Client: The target is a NUDIX domain-containing protein from Halobacteria: MPYTLDARRPTYCPHCGDELDALTIEGSTVPSCPDCGLRAFQNPTPCAAATVVDGDSVLLVERGRPPSVGTWSLPGGHVEIDEPPVAAAARELAEETGLAVDPDALVPIGNGFLRFESGDTTISINYAAPRDAVTGTVEPGDDAADARFVSLAEIRETVPTQADVRSGPGDRSMLAGSGPAHVERAIDHFADH

The starting minibinder is: MSLSDFLDEEEQKLENIAEEMMELYMLSGIEEPVIMDVEVGDKTYRFTLSAKGNSIIVDIKKV

This is the structural model for those sequences.
């Protein structure tokens, strides 16, 4: 069972253990504790990603976990409670690929947002670093099936076969895969001064 | 700027949005469907993402 419910609506007060009431604020329902006077606002689950750039190539990991087992994506994962997002990006890079980067060498290149059918939401802060700021030898972590540098040209030619993209009436099919737009931004960032 | 670049501008924006959504979908580790309405210019598009085997199915519909 995946642990994807950090934004899940709580039933009991984390302070005293009493059942939470439903309090309506500006048309939204917020769990509240009558005894503690607290309100349990729900927030997006935060994620962070790290794109390591080597010329026209970026480091990708082959997914060993759902969704989309066997597809290639950027290193990254959930931001933990006691860490800034840039530190989470560095930690996830090391965990998934064996490579180390000083968080100070990571630059933000974008962010993202998703809303699931359940109403849960996720945000990301996306970082990049050049290969020369990163140390170690690529060694896929326990949850990754493989990790290697992949050129932008190869991503455009082969990665779309890892995901199906379908469009409705009046729209064209869209490419899917490891996010060429993120990859292009990361490569461009370090190609220009 | 080439004429083909001009003719593909809206499609390119939709493609970029879909790619960013798919990256975050994978990063989140959540297998639940995504349903989002996104405004592009004066139009609104409904993006639906779901996992099917080793693939992410993306559907984009003008609403």
């Amino acid at each position: 069972m995946p642990y994807t419910l950090d934004a899940r609506r709580p039933t009991y007060c984390p302070h005293c253990g009493d059942e939470l009431d439903a309090l309506t604020i500006e048309g939204s329902t917020v769990p509240s504790c009558p005894d503690c006077g607290l309100r349990a606002f729900q927030n997006p689950t935060p994620c962070a990603a790290a794109t390591v750039v080597d010329g026209d190539s970026v480091l990708l990991v082959e997914r060993g976990r759902p969704p989309s087992v066997g597809t290639w994506s950027l290193p990254g994962g959930h931001v933990e409670i006691d860490e800034p997002p840039v530190a989470a990006a560095a930690r996830e890079l090391a965990e998934e690929t064996g490579l180390a980067v000083d968080p100070d060498a990571l630059v933000p290149i974008g962010n993202g947002f998703l809303r699931f059918e359940s109403g849960d939401t996720t945000i990301s802060i996306n970082y990049a670093a050049p290969r020369d700021a990163v140390t170690g030898t690529v060694e896929p972590g326990d949850d990754a099936a493989d990790a290697r540098f992949v050129s932008l040209a190869e991503i455009r030619e082969t990665v779309p076969t890892q995901a199906d993209v379908r469009s409705g009436p009046g729209d064209r099919s869209m490419l899917a895969g490891s996010g060429p737009a993120h990859v292009e931004r990361a490569i461009d960032h370090f190609a220009d001064h | 700027m080439s004429l083909s670049d001009f003719l593909d501008e809206e499609e390119q924006k939709l493609e970029n949005i879909a790619e960013e959504m798919m990256e975050l979908y994978m990063l989140s580790g959540i297998e639940e469907p995504v349903i989002m309405d996104v405004e592009v210019g004066d139009k609104t598009y409904r993006f639906t993402l779901s996992a099917k085997g080793n693939s992410i199915i993306v559907d984009i519909k003008k609403v």

Consultant: Every structure and every effect on binding discussed here is a computed prediction, not a measurement.

Client: The first round makes L27G, E32Y and M36L. What do those binder residues touch, and what happens?

Consultant: Leu27 rests on the target's Cys47, Gly76 and Gly77. Glu32 meets target Phe116 and hydrogen-bonds to Ser118, while Met36 covers target Phe113 through Arg115. Predicted affinity decreases sharply, and the variant has no reliable placement. Glycine removes a side chain and can loosen a helix, but any of the three edits could be responsible.

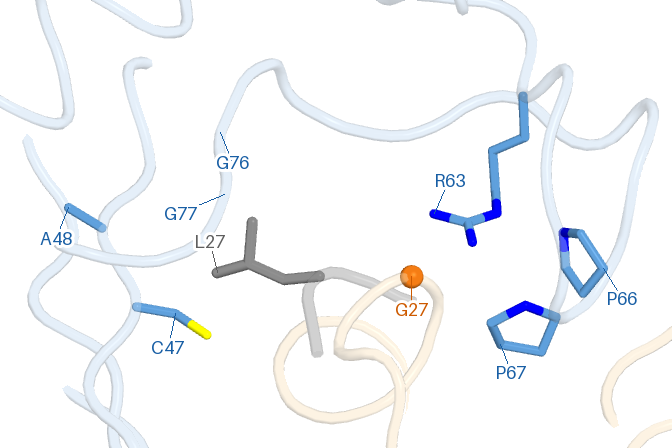
L27G overlaid on the starting pose, with the old side chain gray, the new residue orange and target residues, including Cys47, Gly76 and Gly77, blue. Throughout, dashed lines are the polar contacts of just the one model drawn; the description keeps to bonds found in a majority of the models.

Client: What about L24F alone?

Consultant: Leu24, on the binder's helix, nestles against target Gly112 through Leu114 and Thr122 through Ser124. The variant scores far below the start. Its position on the target becomes uncertain, which suggests that this site cannot accommodate a bulky, rigid ring.

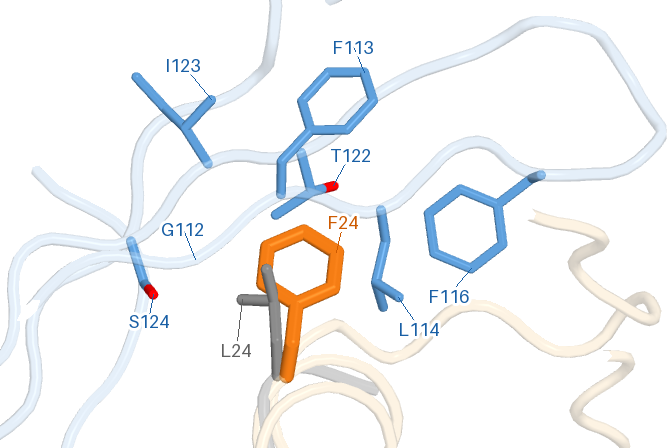
L24F overlaid on the starting pose, near target Gly112, Leu114 and Ser124.

Client: And I30W, Y45H and D59E?

Consultant: Ile30, in a binder loop, leans on target Phe116. On the binder's strands, Tyr45 has no consistent partner and Asp59 only grazes target Arg166 through Gly168. The set is predicted to weaken binding greatly. Tryptophan may crowd the loop, but there is no dependable complex to confirm that.

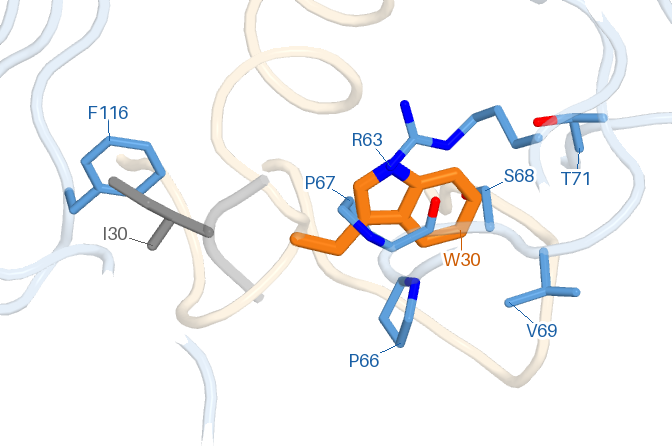
I30W overlaid on the starting pose, near target Pro66, Pro67 and Phe116.

Client: How do A18T, L24H and L27M fare?

Consultant: All lie on the binder's helix. Ala18 brushes target Met174, and the leucines occupy the sites by target Leu114 and Cys47. This variant is far inferior by the score, again without a trustworthy pose. Histidine puts another ring at position 24, a plausible problem, though it isn't isolated here.

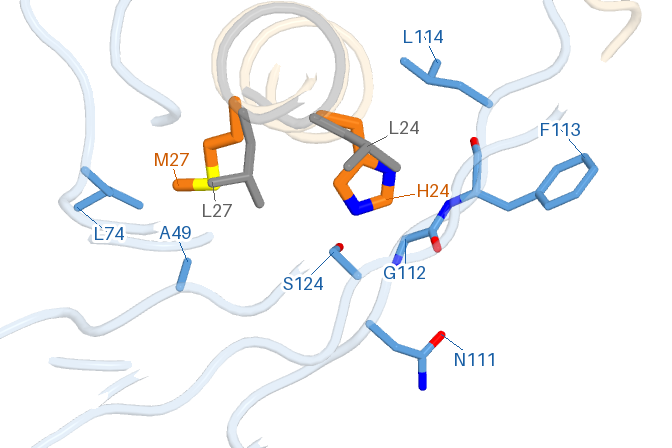
L24H and L27M overlaid on the starting pose, near target Ala49, Leu114 and Ser124.

Client: What do I30D and V34I do?

Consultant: Binder Ile30 and Val34 both contact target Phe116, and Val34, on the first strand, also reaches target Leu114. Predicted affinity decreases steeply, so the start remains the incumbent. The new contacts can't be established. Placing a charge against an aromatic patch may be costly, as may the extra bulk of isoleucine.

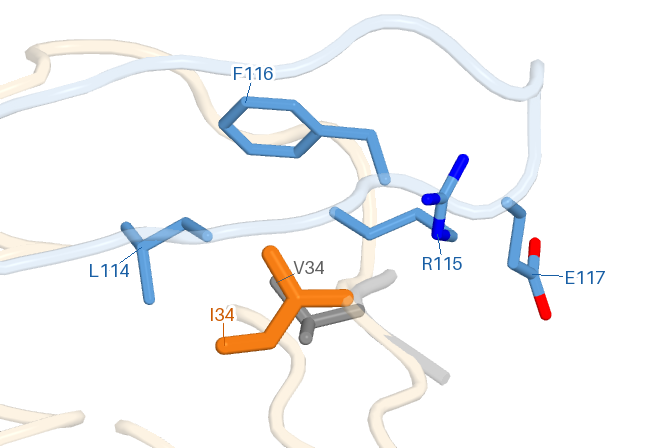
V34I beside target Leu114, Arg115, Phe116 and Glu117.

Client: What about M26L, L27I and P33T?

Consultant: Binder Met26 lies against target Arg63 and Ser73, with its backbone hydrogen-bonded to Arg63. Leu27 sits on target Cys47, Gly76 and Gly77, and the loop residue Pro33 makes a backbone hydrogen bond with target Glu117. The variant scores above the start and becomes the incumbent.

All three replacements keep those contacts, while the binder's third strand loses a bond to target Asp164 and contact with Val165. The contacts therefore don't explain the gain.

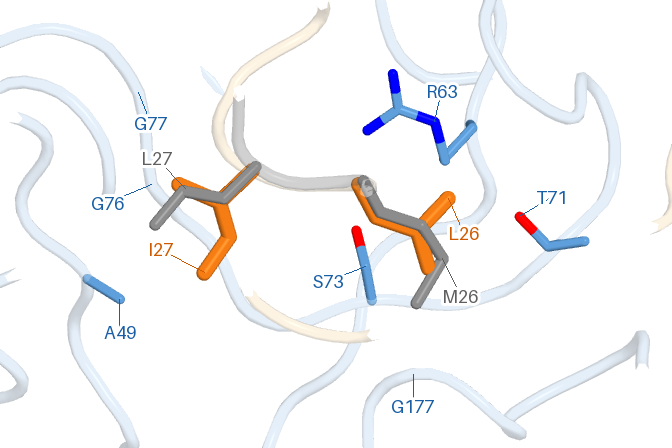
L27I and M26L among target Arg63, Ser73, Gly76 and Gly77.

Client: From there, what follows from E23L and L24Q?

Consultant: In the incumbent, Glu23 touches target Leu74 and Gly177, hydrogen-bonding to the Leu74 backbone and to Ser178. Leu24 still fills the site by target Leu114 and Ser124. Predicted affinity increases, and both edits are carried forward.

Leu23 now rests against target Leu74 and His182. Gln24 keeps contact with target Gly112 and Leu114 and adds a hydrogen bond to Ser124. Nearby, binder Ile27 trades target Cys47 and Gly76 for Ala49. Leucine probably suits its nonpolar neighbor, while a flexible amide can satisfy the serine hydroxyl, but neither edit can take sole credit.

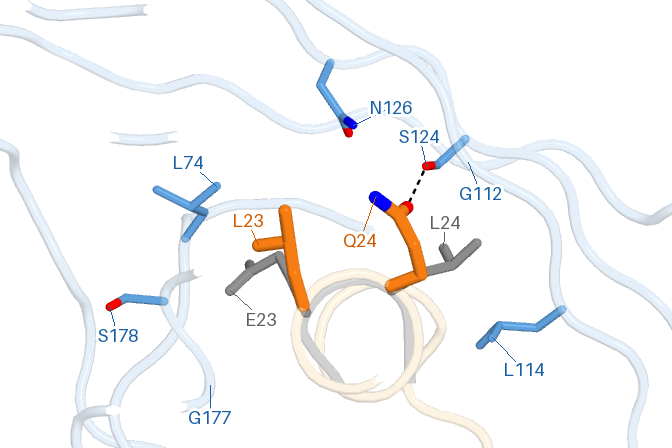
L24Q and E23L with target Leu74, Gly112, Leu114 and Ser124.

Client: And E31D by itself?

Consultant: Glu31, in the loop after the binder's helix, touches target Pro66. The edit is predicted to strengthen binding and joins the incumbent. Asp31 contacts both Pro66 and Pro67 of the target. Since the charge is unchanged, the shorter side chain may simply fit this proline pair more snugly.

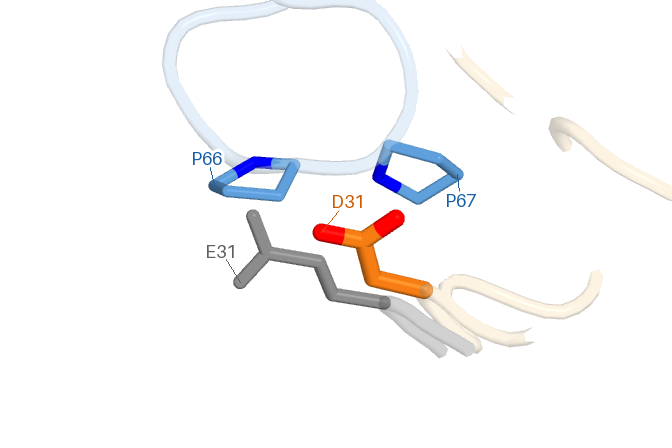
E31D next to target Pro66 and Pro67.

Client: How does the round with E11L, E15K and E20F go?

Consultant: Of these helix glutamates, Glu11 now has no lasting contact, Glu15 skims target Arg172, and Glu20 forms a salt bridge with target Arg185. The variant scores far below the incumbent.

Leu11 reaches target Gln162, Lys15 target Val165, and Phe20 target Asn111 and Gly112. However, the salt bridge is gone, and binder Gln24 switches its hydrogen bond from target Ser124 to the Phe113 backbone. The new packing apparently fails to make up for those changes.

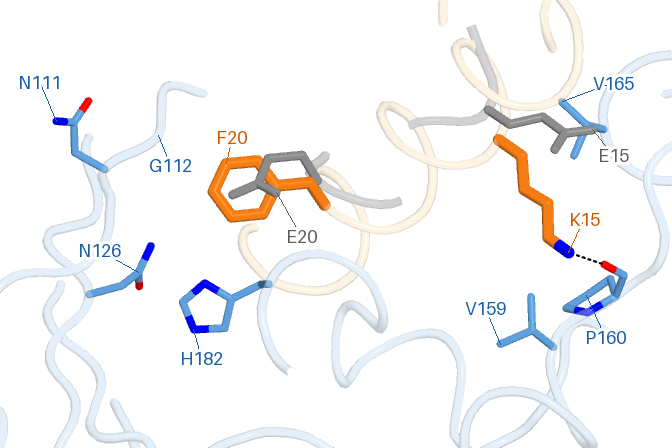
E20F and E15K with target Asn111, Gly112 and Val165.

Client: What about E19V with I35L?

Consultant: Binder Glu19 lies against target Pro180. Ile35 pairs its backbone with target Arg115 and touches Glu117. Predicted affinity decreases, so neither edit stays.

Leu35 preserves its contacts, and Val19 touches target Leu175 as well as Pro180, but the binder shifts. Its salt bridge to Arg185 and hydrogen bond to Ser124 both disappear, which may outweigh the bonds gained to target Ser178 and Ala181.

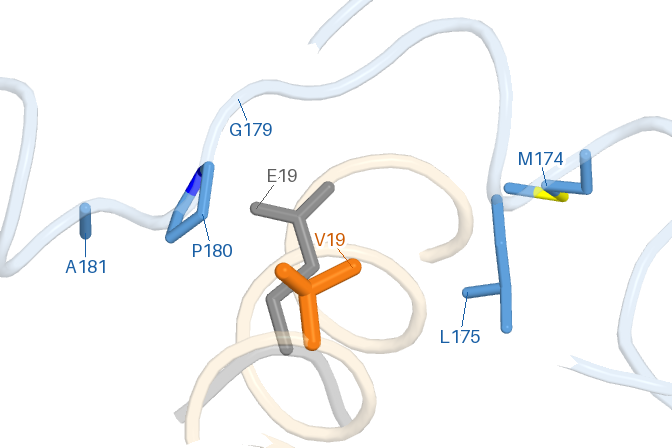
E19V near target Leu175, Pro180 and Ala181.

Client: What does I56L do?

Consultant: Ile56, on the binder's third strand, has only glancing contact with target Ser68 and Met174. The variant scores about level with the incumbent, which is retained. Leu56 settles against target Ser68 and Arg172 and bonds to the Arg172 backbone, while binder Asp31 loses target Pro66. Added contacts need not bring a net gain.

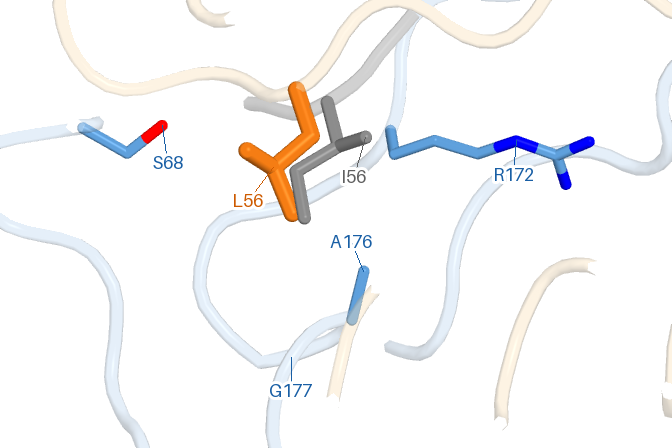
I56L beside target Ser68 and Arg172.

Client: And E20N, M21F and A51L?

Consultant: Binder Glu20 pairs with target Arg185, Met21 touches target Leu114, and Ala51, on the second strand, meets target Pro67. Together the edits are predicted to weaken binding considerably.

Phe21 still reaches Leu114, but Asn20 has no stable partner and Leu51 only grazes target Ser68 and Met174. Binder Gln24 again swaps target Ser124 for Phe113, and Leu26 loses its backbone bond to target Arg63. The lost charge or the added bulk could be unseating the helix.

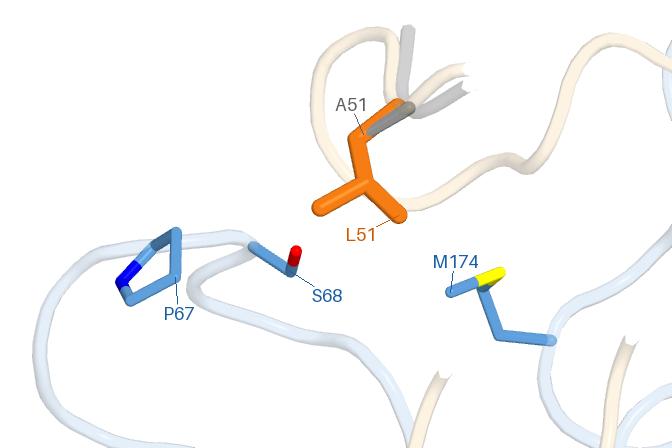
A51L near target Pro67, Ser68 and Met174.

Client: What comes of Q24I, T33D and N54D?

Consultant: Binder Gln24 holds the hydrogen bond to target Ser124. In the binder's loops, Thr33 bonds to the backbone of target Glu117, and Asn54 touches target Gly70. By the score, the result is far inferior to the incumbent.

Ile24 fills the same site, but its side chain cannot hydrogen-bond. Both aspartates keep the earlier contacts, though Asp33 brings a negative charge close to Glu117. Repulsion and the missing bond are both plausible causes.

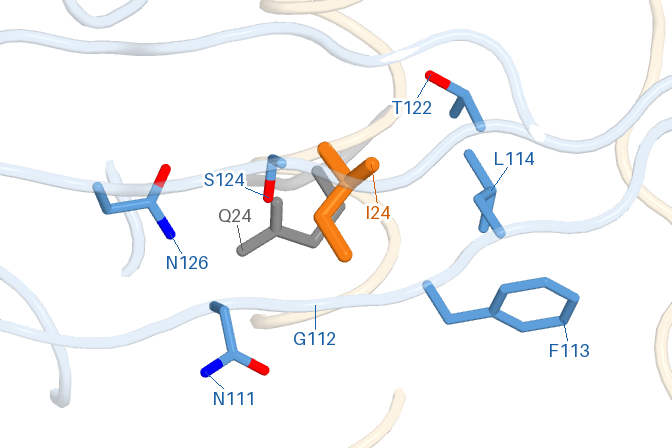
Q24I among target Gly112, Phe113, Leu114 and Ser124.

Client: How about L3Y together with I56L?

Consultant: Binder Leu3 makes no persistent contact, and Ile56 just brushes target Ser68 and Met174. Predicted affinity is essentially unchanged, and the incumbent stays. Tyr3 finds no partner either. Leu56 merely skims target Ser68 and Gly177 this time, so its earlier bond to Arg172 looks fragile.

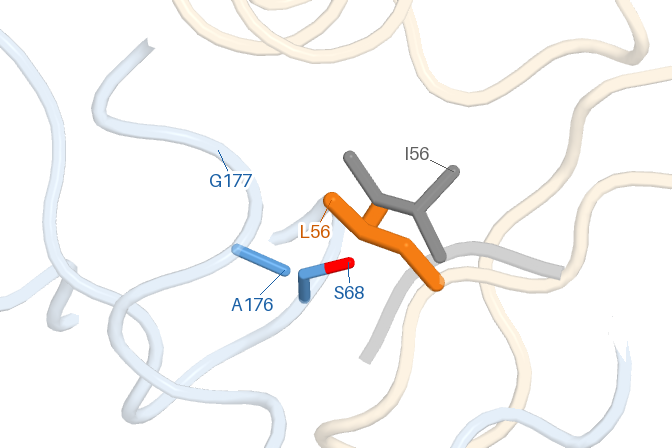
I56L with target Ser68, Ala176 and Gly177.

Client: And M22I?

Consultant: Met22, on the binder's helix, lies against target Met174 and Ala176. The variant scores about the same and isn't adopted. Ile22 keeps only Ala176, suggesting that this position tolerates a shorter hydrophobic side chain.

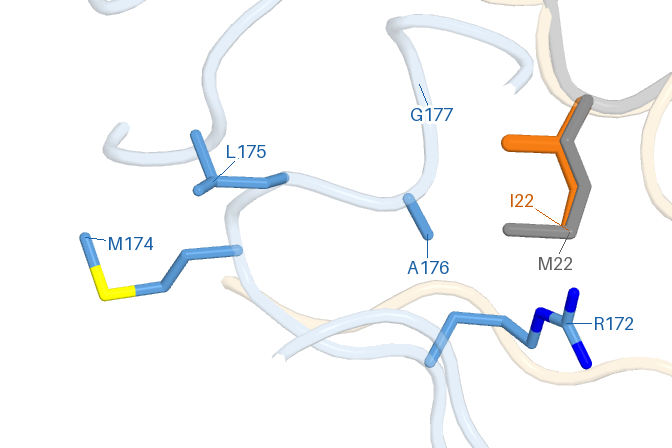
M22I near target Met174 and Ala176.

Client: Which design comes out best overall?

Consultant: The one carrying E23L, L24Q, M26L, L27I, E31D and P33T. It scores far above the start, and its interface is predicted with confidence: MSLSDFLDEEEQKLENIAEEMMLQYLISGIDETVIMDVEVGDKTYRFTLSAKGNSIIVDIKKV

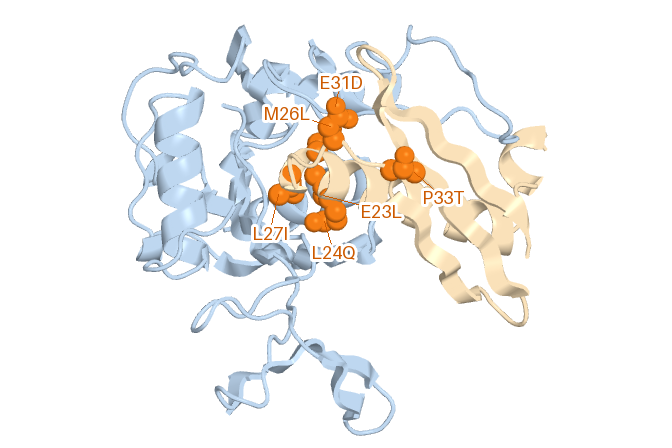
The whole final complex, with the target pale blue, the binder pale orange and side chains that differ from the start as orange spheres.

Client: So what does this target want from a binder?

Consultant: The predictions favor a helix that mixes aliphatic packing with specific polar bonds. That means leucine at 23 against target Leu74 and His182, leucine at 26 by target Arg63 and Ser73, and isoleucine at 27 by target Ala49. The polar anchors are glutamate at 20 for target Arg185 and glutamine at 24 for target Ser124. These preferences come from combined edits, but once the Ser124 bond appears, every variant that loses it scores below the incumbent.

Beyond the helix, they favor a short aspartate at 31 beside target Pro66 and Pro67, the only gain traced to a single edit. Hydrophobic binder residues at 21, 30, 34 and 36 cover the target's Leu114 and Phe116 patch, while the backbones of 33 and 35 pair with target Glu117 and Arg115. Binder positions 3, 22 and 56 tolerate the edits tried.

The clearest thing to avoid is a bulky ring at 24. With less certainty, the predictions also argue against glycine at 27, tryptophan or aspartate at 30, an acid at 33, and giving up the glutamates at 19 and 20.